Reading an antibody interface on L-rhamnose mutarotase

The starting design is an antibody Fv modelled against L-rhamnose mutarotase from Gammaproteobacteria, where it lies across a mostly helical surface. Every structure and outcome here is computed, and none has been measured.

Target sequence: MQQHVLMIDLVDDETMIGEYVAWHASGAVPASVISSIRDSGITAMNIYRVANRLAMVIEVTDDFSFKSKAVSDREDPDVVAWEALMARFQRPLPCAEPGEKWVIGELIFNLTATS

Starting design: VH: EVKLHQSGAELVNPGASVKISCKAPGYDQTPNIIEWVKQRPGHGLEWIGEIFPGSGFKNYNEKFKDKATFTADTSSNTAYMQLSSLTSDDSAVYYCAKFPEVYWGQGTTVTVSS VL: DIELTQSPSSMYASLGERVTITCKASQDIDENLNWFQQKPGKSPKTLIYHAEYSFDGVPSRFSGSGSGQDYSLIISSLEFEDMGIYYCLQQEFLPLTFGGGTKLELK

Co-folded model of the target and the binder:
């Protein structure tokens, strides 16, 4: 079991932020997108917001791969459609590479590992 | 089978308004955005703007923000575009499209007589 | 606004010929580019979405490729029904913008 943190911004507009949040309300995310997430080896996913900044925390199986998920996502029309819709609201972090959306956070401290 | 159905052709006087409808068939639960596009005879395509039918949230191309008004009726799965203060420059074919998968309507021809 | 430059603006091609149409964006559009065909007097028909995915019911001779700023539509073997105008459309940035079109005619 591994944990990853990913970050992205939203367009800094109250109405756009509200619309993005509404798309993530219970039952609003398409079932096919939810199934794709689970099938990739993501066992937990929480998205947190502070102002226009998002942090996504995922727990994944030991065989999970971001590369494998990216390949699978590009082949799934429902995921492609959902990601296109989400992109209307999202803004890359200033540090993102061209074309990069969610940026993977670097782990800089683990309390358990220092014991 | 047919993706989007638009209302029929309009012949209107200068200064009038016209309201074009765009109906998506069925019980589509997929997230969607209805895009509106203008095509003048022999010209390219211009994006007028979009509406998120579920919330009524709208984005307008700055060029058209004083020309077009979008509304939607989720109970009938229909989006609308009203064009106001019509001039000869507004004579065009108007399309709706359903994003993200980009299904097109059949188009609505608007002719502004003089 | 993102400018999409299509090349060529028009071309003649023979039946069975491999045809390539290009679309160059003024900045990186993260593969959020669609290709569609419009025949005279008809509504547009989407061929390719997100640079490379075939739309449902589109013949396999149509394919798309590209990334960043550079995208291509390929017709592997031209058929009679492929005549018309081809457009690219980007949906990464607002306002959404279209290429100027490529008119494809029989030689």
């Amino acid at each position: 079991m591994q944990q990853h943190v990913l970050m992205i911004d939203l367009v800094d507009d109250e109405t756009m932020i509200g619309e993005y949040v509404a798309w993530h309300a219970s039952g609003a995310v398409p079932a096919s997108v939810i199934s794709s997430i689970r099938d990739s080896g993501i066992t937990a996913m929480n998205i947190y917001r502070v102002a226009n900044r998002l942090a996504m925390v995922i727990e994944v199986t030991d065989d999970f791969s971001f590369k494998s998920k990216a390949v699978s996502d590009r082949e799934d029309p429902d995921v492609v459609a959902w990601e296109a819709l989400m992109a209307r609201f999202q803004r890359p972090l200033p540090c993102a590479e061209p074309g990069e959306k969610w940026v993977i956070g670097e782990l800089i401290f683990n309390l358990t590992a220092t014991s | 089978e047919v993706k989007l159905h638009q209302s029929g052709a309009e012949l209107v006087n200068p200064g009038a308004s016209v309201k074009i409808s765009c109906k998506a068939p069925g019980y589509d639960q997929t997230p969607n955005i209805i895009e509106w596009v203008k095509q003048r005879p022999g010209h390219g395509l211009e994006w007028i703007g979009e509406i998120f039918p579920g919330s009524g949230f709208k984005n307008y191309n700055e060029k058209f923000k004083d020309k077009a008004t979008f509304t939607a009726d989720t109970s009938s799965n229909t989006a609308y575009m009203q064009l106001s203060s019509l001039t000869s420059d507004d004579s065009a074919v108007y399309y709706c499209a359903k994003f993200p998968e980009v299904y097109w309507g059949q188009g609505t021809t608007v002719t502004v007589s003089s | 606004d993102i400018e999409l430059t299509q090349s060529p603006s028009s071309m003649y091609a023979s039946l069975g010929e491999r045809v390539t149409i290009t679309c160059k964006a003024s900045q990186d559009i993260d593969e959020n580019l669609n290709w569609f065909q419009q025949k005279p007097g008809k509504s547009p028909k989407t061929l390719i979405y997100h640079a490379e995915y075939s739309f449902d019911g589109v013949p396999s001779r149509f394919s798309g490729s590209g990334s960043g700023q550079d995208y291509s539509l390929i017709i592997s073997s031209l058929e009679f029904e492929d005549m018309g105008i081809y457009y690219c459309l980007q949906q990464e940035f607002l306002p959404l913008t279209f290429g100027g079109g490529t008119k494809l005619e029989l030689k």

Residues are numbered sequentially along each chain, not by an antibody convention. Binder residues are marked heavy or light.

Heavy Pro31, Ile33, Phe52 and Pro100 cover a largely nonpolar patch that includes target Trp23, Ala81, Trp82, Ala84, Leu85 and Phe89. Heavy Glu35 and Glu50 form salt bridges with target Arg88, while heavy Ser55 and Phe57 meet the helix carrying target Glu19. Light CDR-L2 lies beside target Arg74 and Val80, and light Asp30 and Glu92 pair with target Lys101. Each variant is compared with the parent sequence, meaning the best design up to that point.

1. Q: What does heavy I33F do in CDR-H1?

A: It scores about level with the parent sequence, which stays in place. Heavy Ile33 packs against target Leu85 and Arg88, and phenylalanine keeps that packing while also reaching target Phe89. There seems to be room for a larger hydrophobic side chain, but no clear reward for it.

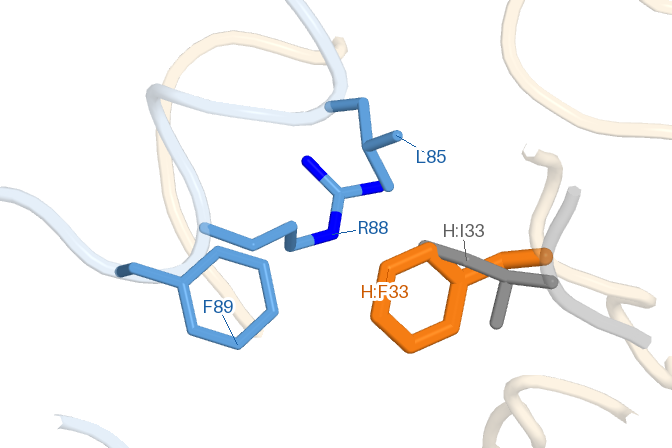
Heavy I33F beside target Leu85, Arg88 and Phe89, with the old side chain gray, the new one orange and target residues blue. These views use one predicted model apiece and draw its polar contacts as dashes; some don't hold up in repeat predictions, and the text doesn't count them.

2. Q: How does heavy T30S, also in CDR-H1, fare?

A: The modelled interface improves, and the substitution is carried forward. Threonine has no steady contact with the target, and serine only grazes target Trp23. More changes nearby: heavy Phe52 gains target Met16, and heavy Ser55 adds packing on target Thr15 and a backbone hydrogen bond to Glu19. Contacts with target Pro30, Leu85 and Gly99 are lost by heavy Pro31, heavy Phe52 and light Asp30, respectively. Removing threonine's methyl group may let the loops settle differently against the target.

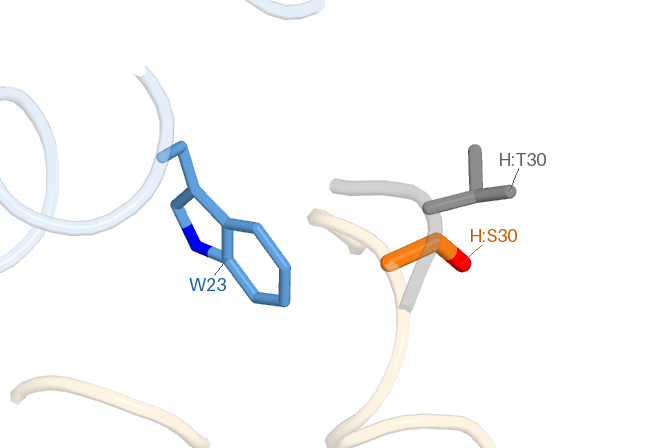
Heavy T30S near target Trp23, with the earlier binder laid onto the new pose.

3. Q: What happens with light Y53I + L96F, in CDR-L2 and CDR-L3?

A: This variant scores far above the parent sequence, and both substitutions are kept. Light Tyr53 packs on target Arg74 and Glu75 and hydrogen-bonds to their backbone. Isoleucine trades those contacts for target Pro77 and Val80, nonpolar partners that suit an aliphatic side chain. Light Leu96 has no steady contact, whereas phenylalanine lies against target Arg88. Heavy Pro100 also picks up target Ala84. Either substitution could be responsible, since they arrive together.

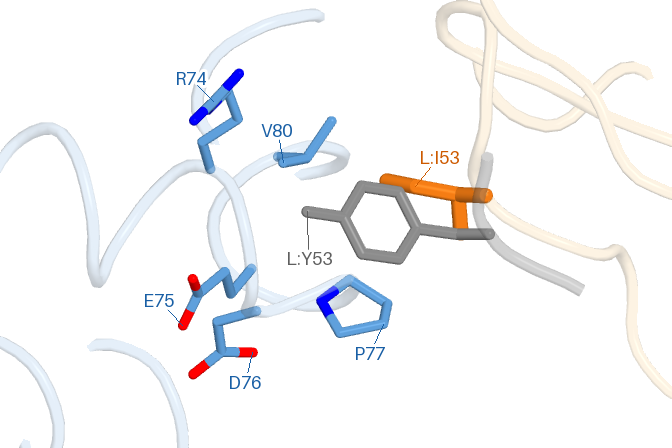
Light Y53I beside target Arg74, Glu75, Asp76, Pro77 and Val80.

4. Q: How does CDR-H3 respond to heavy F99W + E101I?

A: The modelled interface deteriorates, so the pair is dropped. Tryptophan covers the same target Ala84, Leu85 and Arg88 as heavy Phe99, and isoleucine loses the faint contact of heavy Glu101 with target Ala81. Heavy Phe57 gains target Val11 and light Glu31 gains target Arg74, but heavy Pro31 loses target Trp82 and Met86, and heavy Ile33 loses target Leu85. The larger ring may push CDR-H1 away, though the two substitutions cannot be judged separately.

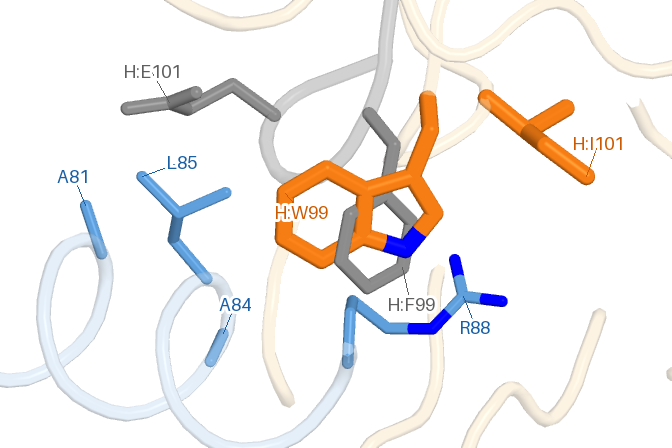
Heavy F99W + E101I with target Ala81, Ala84, Leu85 and Arg88.

5. Q: What follows from light D30Y in CDR-L1?

A: The variant falls far below the parent sequence and is set aside. Light Asp30 only brushes target Gly99, in a loop, yet with tyrosine the binder has no reliably predicted placement. So faint a contact does not explain so large an effect.

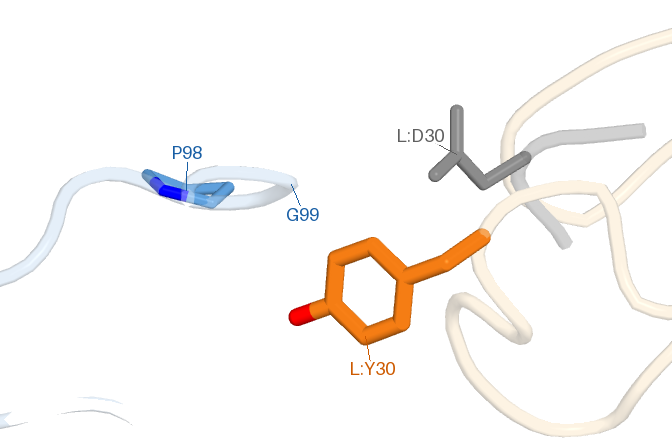
Light D30Y near target Pro98 and Gly99.

6. Q: Where does heavy N32Y leave the design?

A: It scores below the parent sequence and is not kept. Asparagine and tyrosine both just skim target Leu85, so the ring adds little. Meanwhile heavy Pro31 loses target Met86 and heavy Pro100 loses target Ala84. Bulk at this CDR-H1 position probably disturbs the packing of its neighbours.

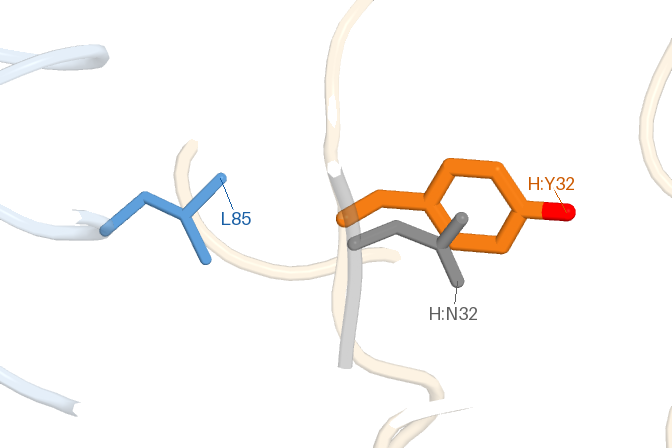
Heavy N32Y beside target Leu85.

7. Q: What is the effect of heavy F57N in CDR-H2?

A: The modelled interface deteriorates sharply, and phenylalanine stays. Its ring rests on target Asp13 and Met16, whereas asparagine meets target Thr15 and hydrogen-bonds to Glu19. The binder shifts: heavy Phe52 exchanges target Met16 for Glu19, heavy Pro31 loses target Trp82 and Met86, and light Glu92 gains a salt bridge and a backbone hydrogen bond with target Arg91. The new polar contacts apparently cannot make up for the lost hydrophobic packing.

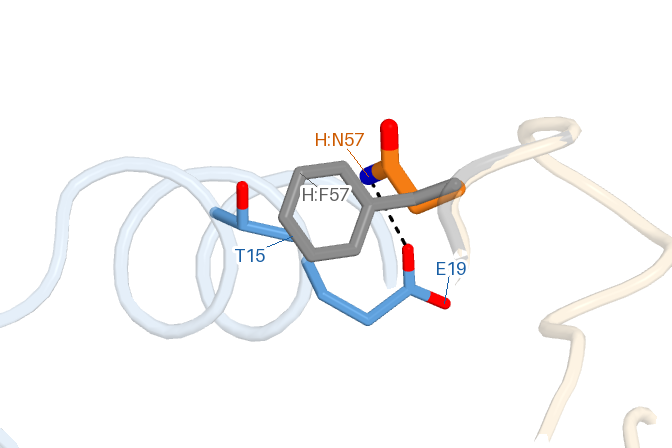
Heavy F57N with target Thr15 and Glu19, the earlier binder laid onto the new pose.

8. Q: What about light I53M in CDR-L2?

A: The modelled interface is essentially unchanged, and isoleucine is retained. Methionine lies on target Pro77 and Val80 just as isoleucine does. This patch seems to accept either a branched or a flexible nonpolar side chain.

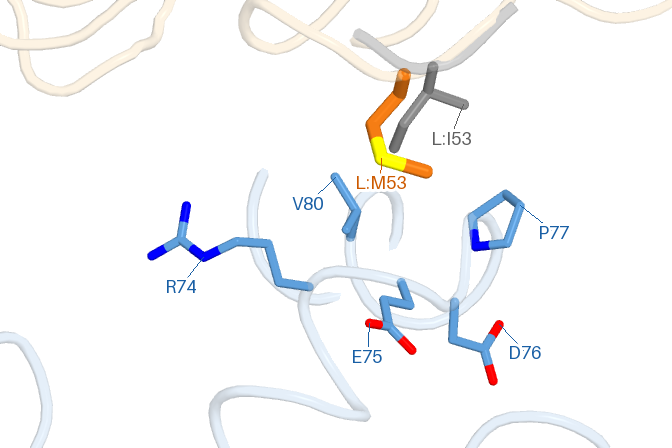
Light I53M beside target Arg74, Glu75, Asp76, Pro77 and Val80.

9. Q: How does heavy I33V compare?

A: It scores far below the parent sequence and is discarded. Valine is just one carbon smaller, but the packing of heavy Ile33 on target Leu85 and Arg88 dwindles to a marginal touch, and heavy Phe99 loses target Leu85 too. Since phenylalanine is tolerated here, the position appears to need at least the reach of isoleucine.

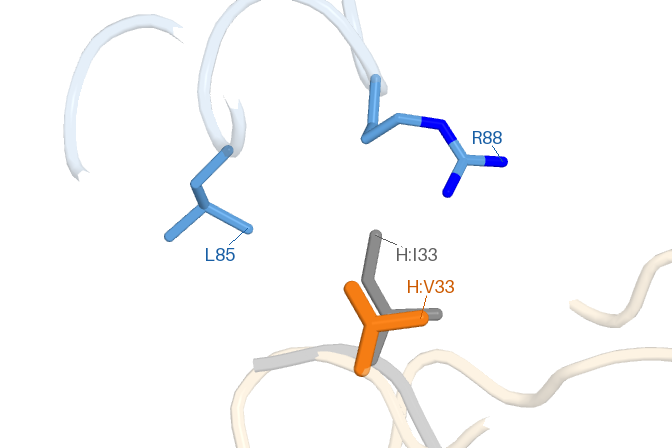
Heavy I33V with target Leu85 and Arg88.

10. Q: What comes of heavy F52V in CDR-H2?

A: The modelled interface deteriorates greatly, leaving the parent sequence in place. Heavy Phe52 spans target Met16, Arg88 and Phe89, joining separate helical stretches. With valine, the prediction settles on no dependable arrangement, plausibly because a short side chain cannot bridge that distance.

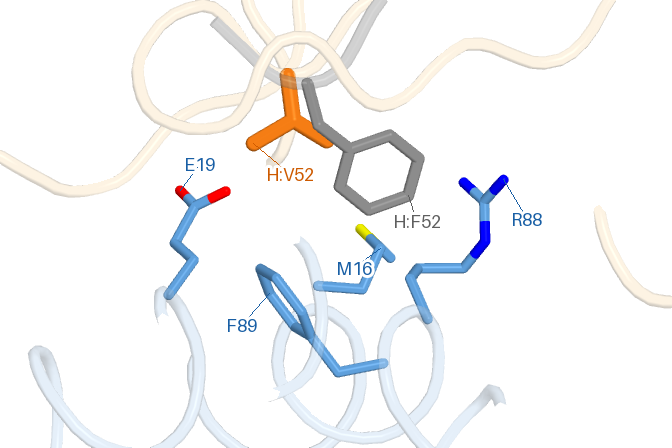
Heavy F52V laid onto the earlier pose, with target Met16, Glu19, Arg88 and Phe89.

11. Q: How do two lysines, heavy N32K + S55K, behave?

A: Together they score far below the parent sequence, and neither is kept. Heavy Asn32 only skims target Leu85, but heavy Ser55 nestles against target Thr15, Met16 and Glu19, with hydrogen bonds to Thr15 and Glu19. The variant cannot be placed with confidence. Lysine might seem a natural partner for glutamate, yet it may be too long for this close fit. The lysine at heavy position 32 could also be responsible.

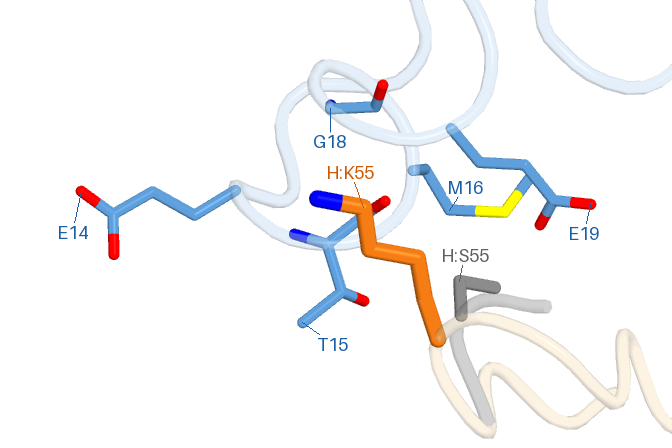
Heavy S55K laid onto the earlier pose, with target Thr15, Met16 and Glu19.

12. Q: What does heavy N32T do on its own?

A: The variant scores above the parent sequence and takes its place. Threonine gives up even asparagine's faint touch on target Leu85, so direct contacts do not explain the gain. A compact, branched side chain may help shape CDR-H1, which would fit the poorer showing of tyrosine and of the lysine-bearing variant.

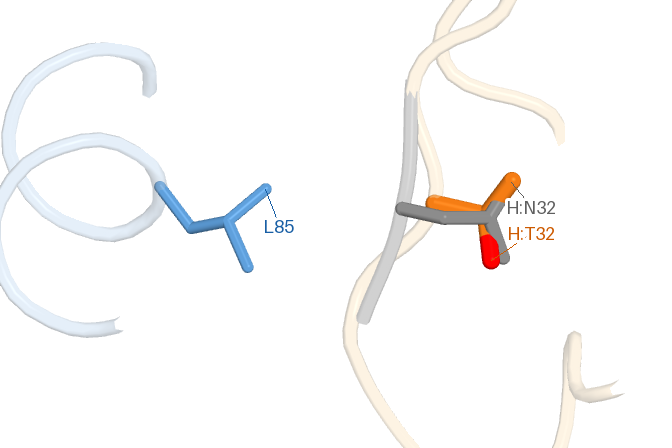
Heavy N32T near target Leu85.

13. Q: What happens when heavy P31V + light F93E alter both chains?

A: The modelled interface deteriorates steeply, and the pair is rejected. Heavy Pro31 sits among target Trp23, Trp82, Leu85, Met86 and Phe89, while light Phe93, in CDR-L3, has no steady target contact. No convincing pose emerges for the variant. Losing proline is the likelier cause, although this pairing cannot establish it.

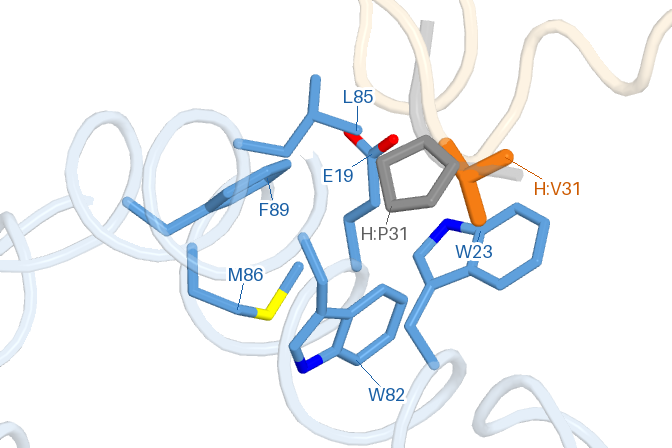
Heavy P31V laid onto the earlier pose, with target Trp23, Trp82, Leu85, Met86 and Phe89.

14. Q: And heavy P31I alone?

A: It lands far below the parent sequence, so proline remains. Isoleucine keeps target Trp23 and Leu85 but loses Trp82, Met86 and Phe89. Heavy Pro100 also comes away from target Ala84 and Leu85, while light Tyr49 gains target Val80. Being hydrophobic is apparently not enough: proline's compact ring and restricted backbone probably provide the fit.

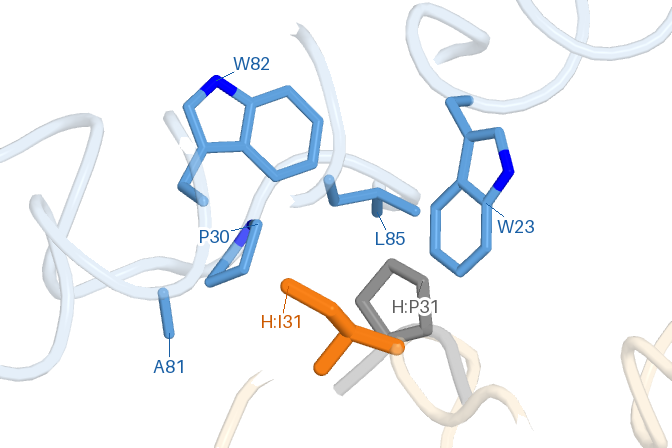
Heavy P31I with target Trp23, Pro30, Ala81, Trp82 and Leu85, the earlier binder laid onto the new pose.

15. Q: What is the result of heavy P31V + K58T?

A: This variant scores far below the parent sequence and goes no further. Heavy Lys58, in CDR-H2, makes no lasting target contact, whereas valine replaces the proline seated among target Trp23, Trp82 and their neighbours. The binder's placement becomes uncertain. Suspicion again falls on heavy position 31, though the threonine is not tested alone.

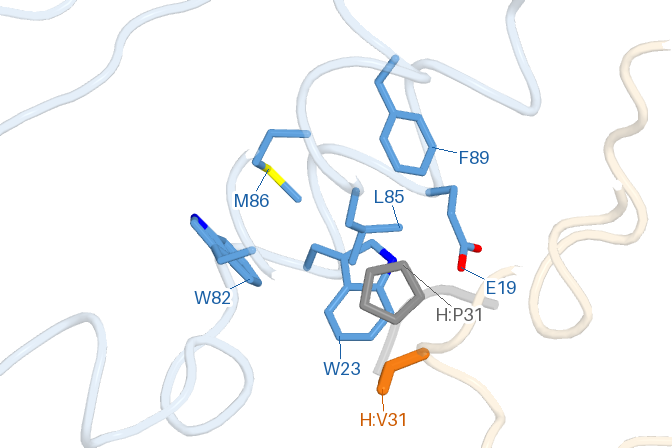
Heavy P31V with target Glu19, Trp23, Trp82, Leu85, Met86 and Phe89.

16. Q: How does the light chain take D30P + Y49N?

A: The modelled interface deteriorates, and the parent sequence stands. Light Asp30 brushes target Gly99, and light Tyr49, a framework residue, brushes target Pro77. Neither replacement holds a steady contact. These small losses may matter, or proline may reshape CDR-L1, but the effects cannot be separated.

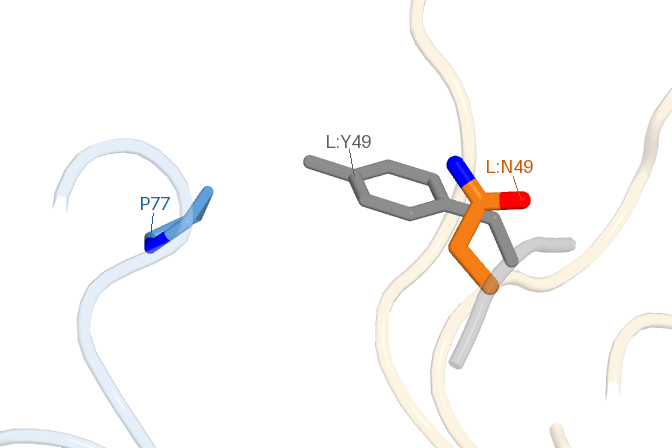
Light Y49N near target Pro77.

17. Q: What does heavy P31V + light E92L produce?

A: It produces a variant that scores far below the parent sequence and is dropped. Light Glu92, in CDR-L3, has no steady target contact by this stage, while heavy Pro31 is closely surrounded by the target's nonpolar residues. No trustworthy pose is found. Valine now gives this result with three different partners, which, alongside heavy P31I, points strongly to the loss of proline.

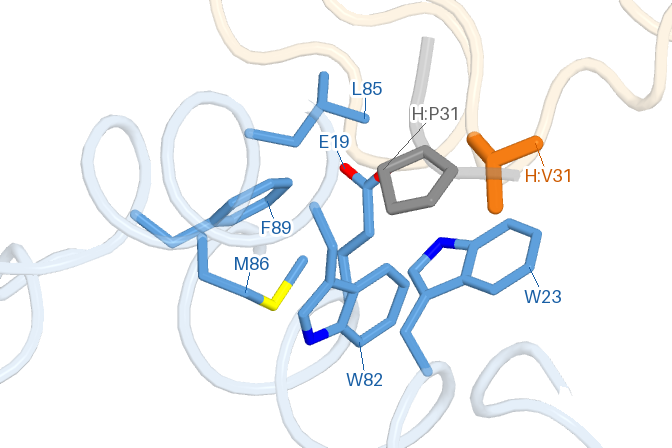
Heavy P31V laid onto the earlier pose, with target Trp23, Trp82, Leu85, Met86 and Phe89.

18. Q: Where does heavy I33S + S55F lead?

A: The modelled interface deteriorates markedly, and neither substitution is adopted. Serine at heavy position 33 loses target Leu85 and hardly reaches Arg88. Phenylalanine at heavy position 55 gives up the hydrogen bonds to target Thr15 and Glu19 and, with the binder in a different pose, lies on target Trp23, Ala81, Trp82 and Leu85. Both changes plausibly contribute, one by removing packing and the other by crowding a polar site.

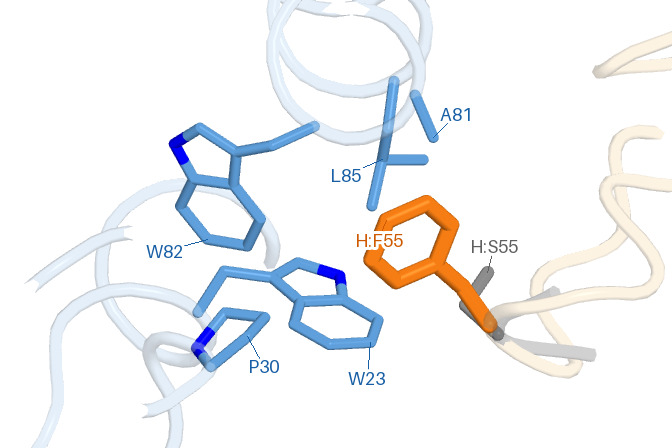
Heavy S55F with target Trp23, Pro30, Ala81, Trp82 and Leu85, the earlier binder laid onto the new pose.

The best design overall is variant 12, which carries heavy T30S + N32T and light Y53I + L96F. It scores far above the starting design, and its interface is predicted with confidence.

Final design: VH: EVKLHQSGAELVNPGASVKISCKAPGYDQSPTIIEWVKQRPGHGLEWIGEIFPGSGFKNYNEKFKDKATFTADTSSNTAYMQLSSLTSDDSAVYYCAKFPEVYWGQGTTVTVSS VL: DIELTQSPSSMYASLGERVTITCKASQDIDENLNWFQQKPGKSPKTLIYHAEISFDGVPSRFSGSGSGQDYSLIISSLEFEDMGIYYCLQQEFLPFTFGGGTKLELK

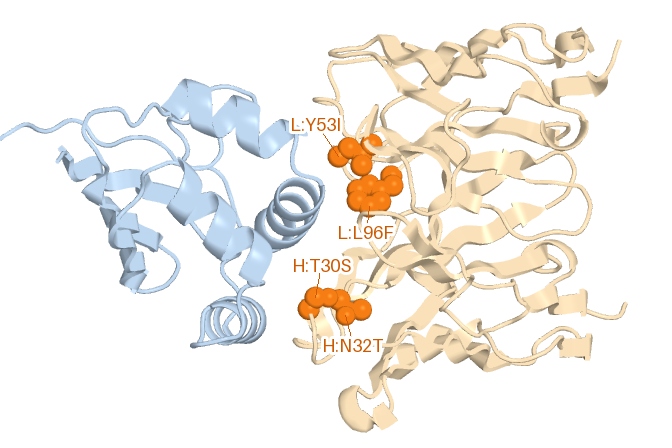
The whole final complex, with the target pale blue, the binder pale orange and side chains that differ from the start as orange spheres.

What, then, does this target want from a binder? The predictions favor closely fitted nonpolar packing on its helices. That means proline at heavy 31 against target Trp23, Trp82, Leu85, Met86 and Phe89, and a hydrophobic side chain at least as large as isoleucine at heavy 33. Phenylalanines at heavy 52 and 57 cover target Met16, while heavy Phe99 and Pro100 cover target Ala84 and Leu85. At light 53, isoleucine or methionine suits target Pro77 and Val80. The favored design also has light Phe96, though its contact with target Arg88 is not a steady feature of the final model.

Among polar residues, the predictions favor the small heavy Ser55, hydrogen-bonded to target Thr15 and Glu19, and compact side chains at heavy 30 and 32. Heavy Glu35 and Glu50 pair with target Arg88 in both the starting and final models, though neither is varied. The predictions argue against replacing heavy Pro31, shrinking heavy Ile33 or Phe52, trading the ring of heavy Phe57 for a small polar group, or placing tyrosine at heavy 32 or light 30. Large side chains at heavy 55 also look unfavorable, although they appear only alongside other substitutions.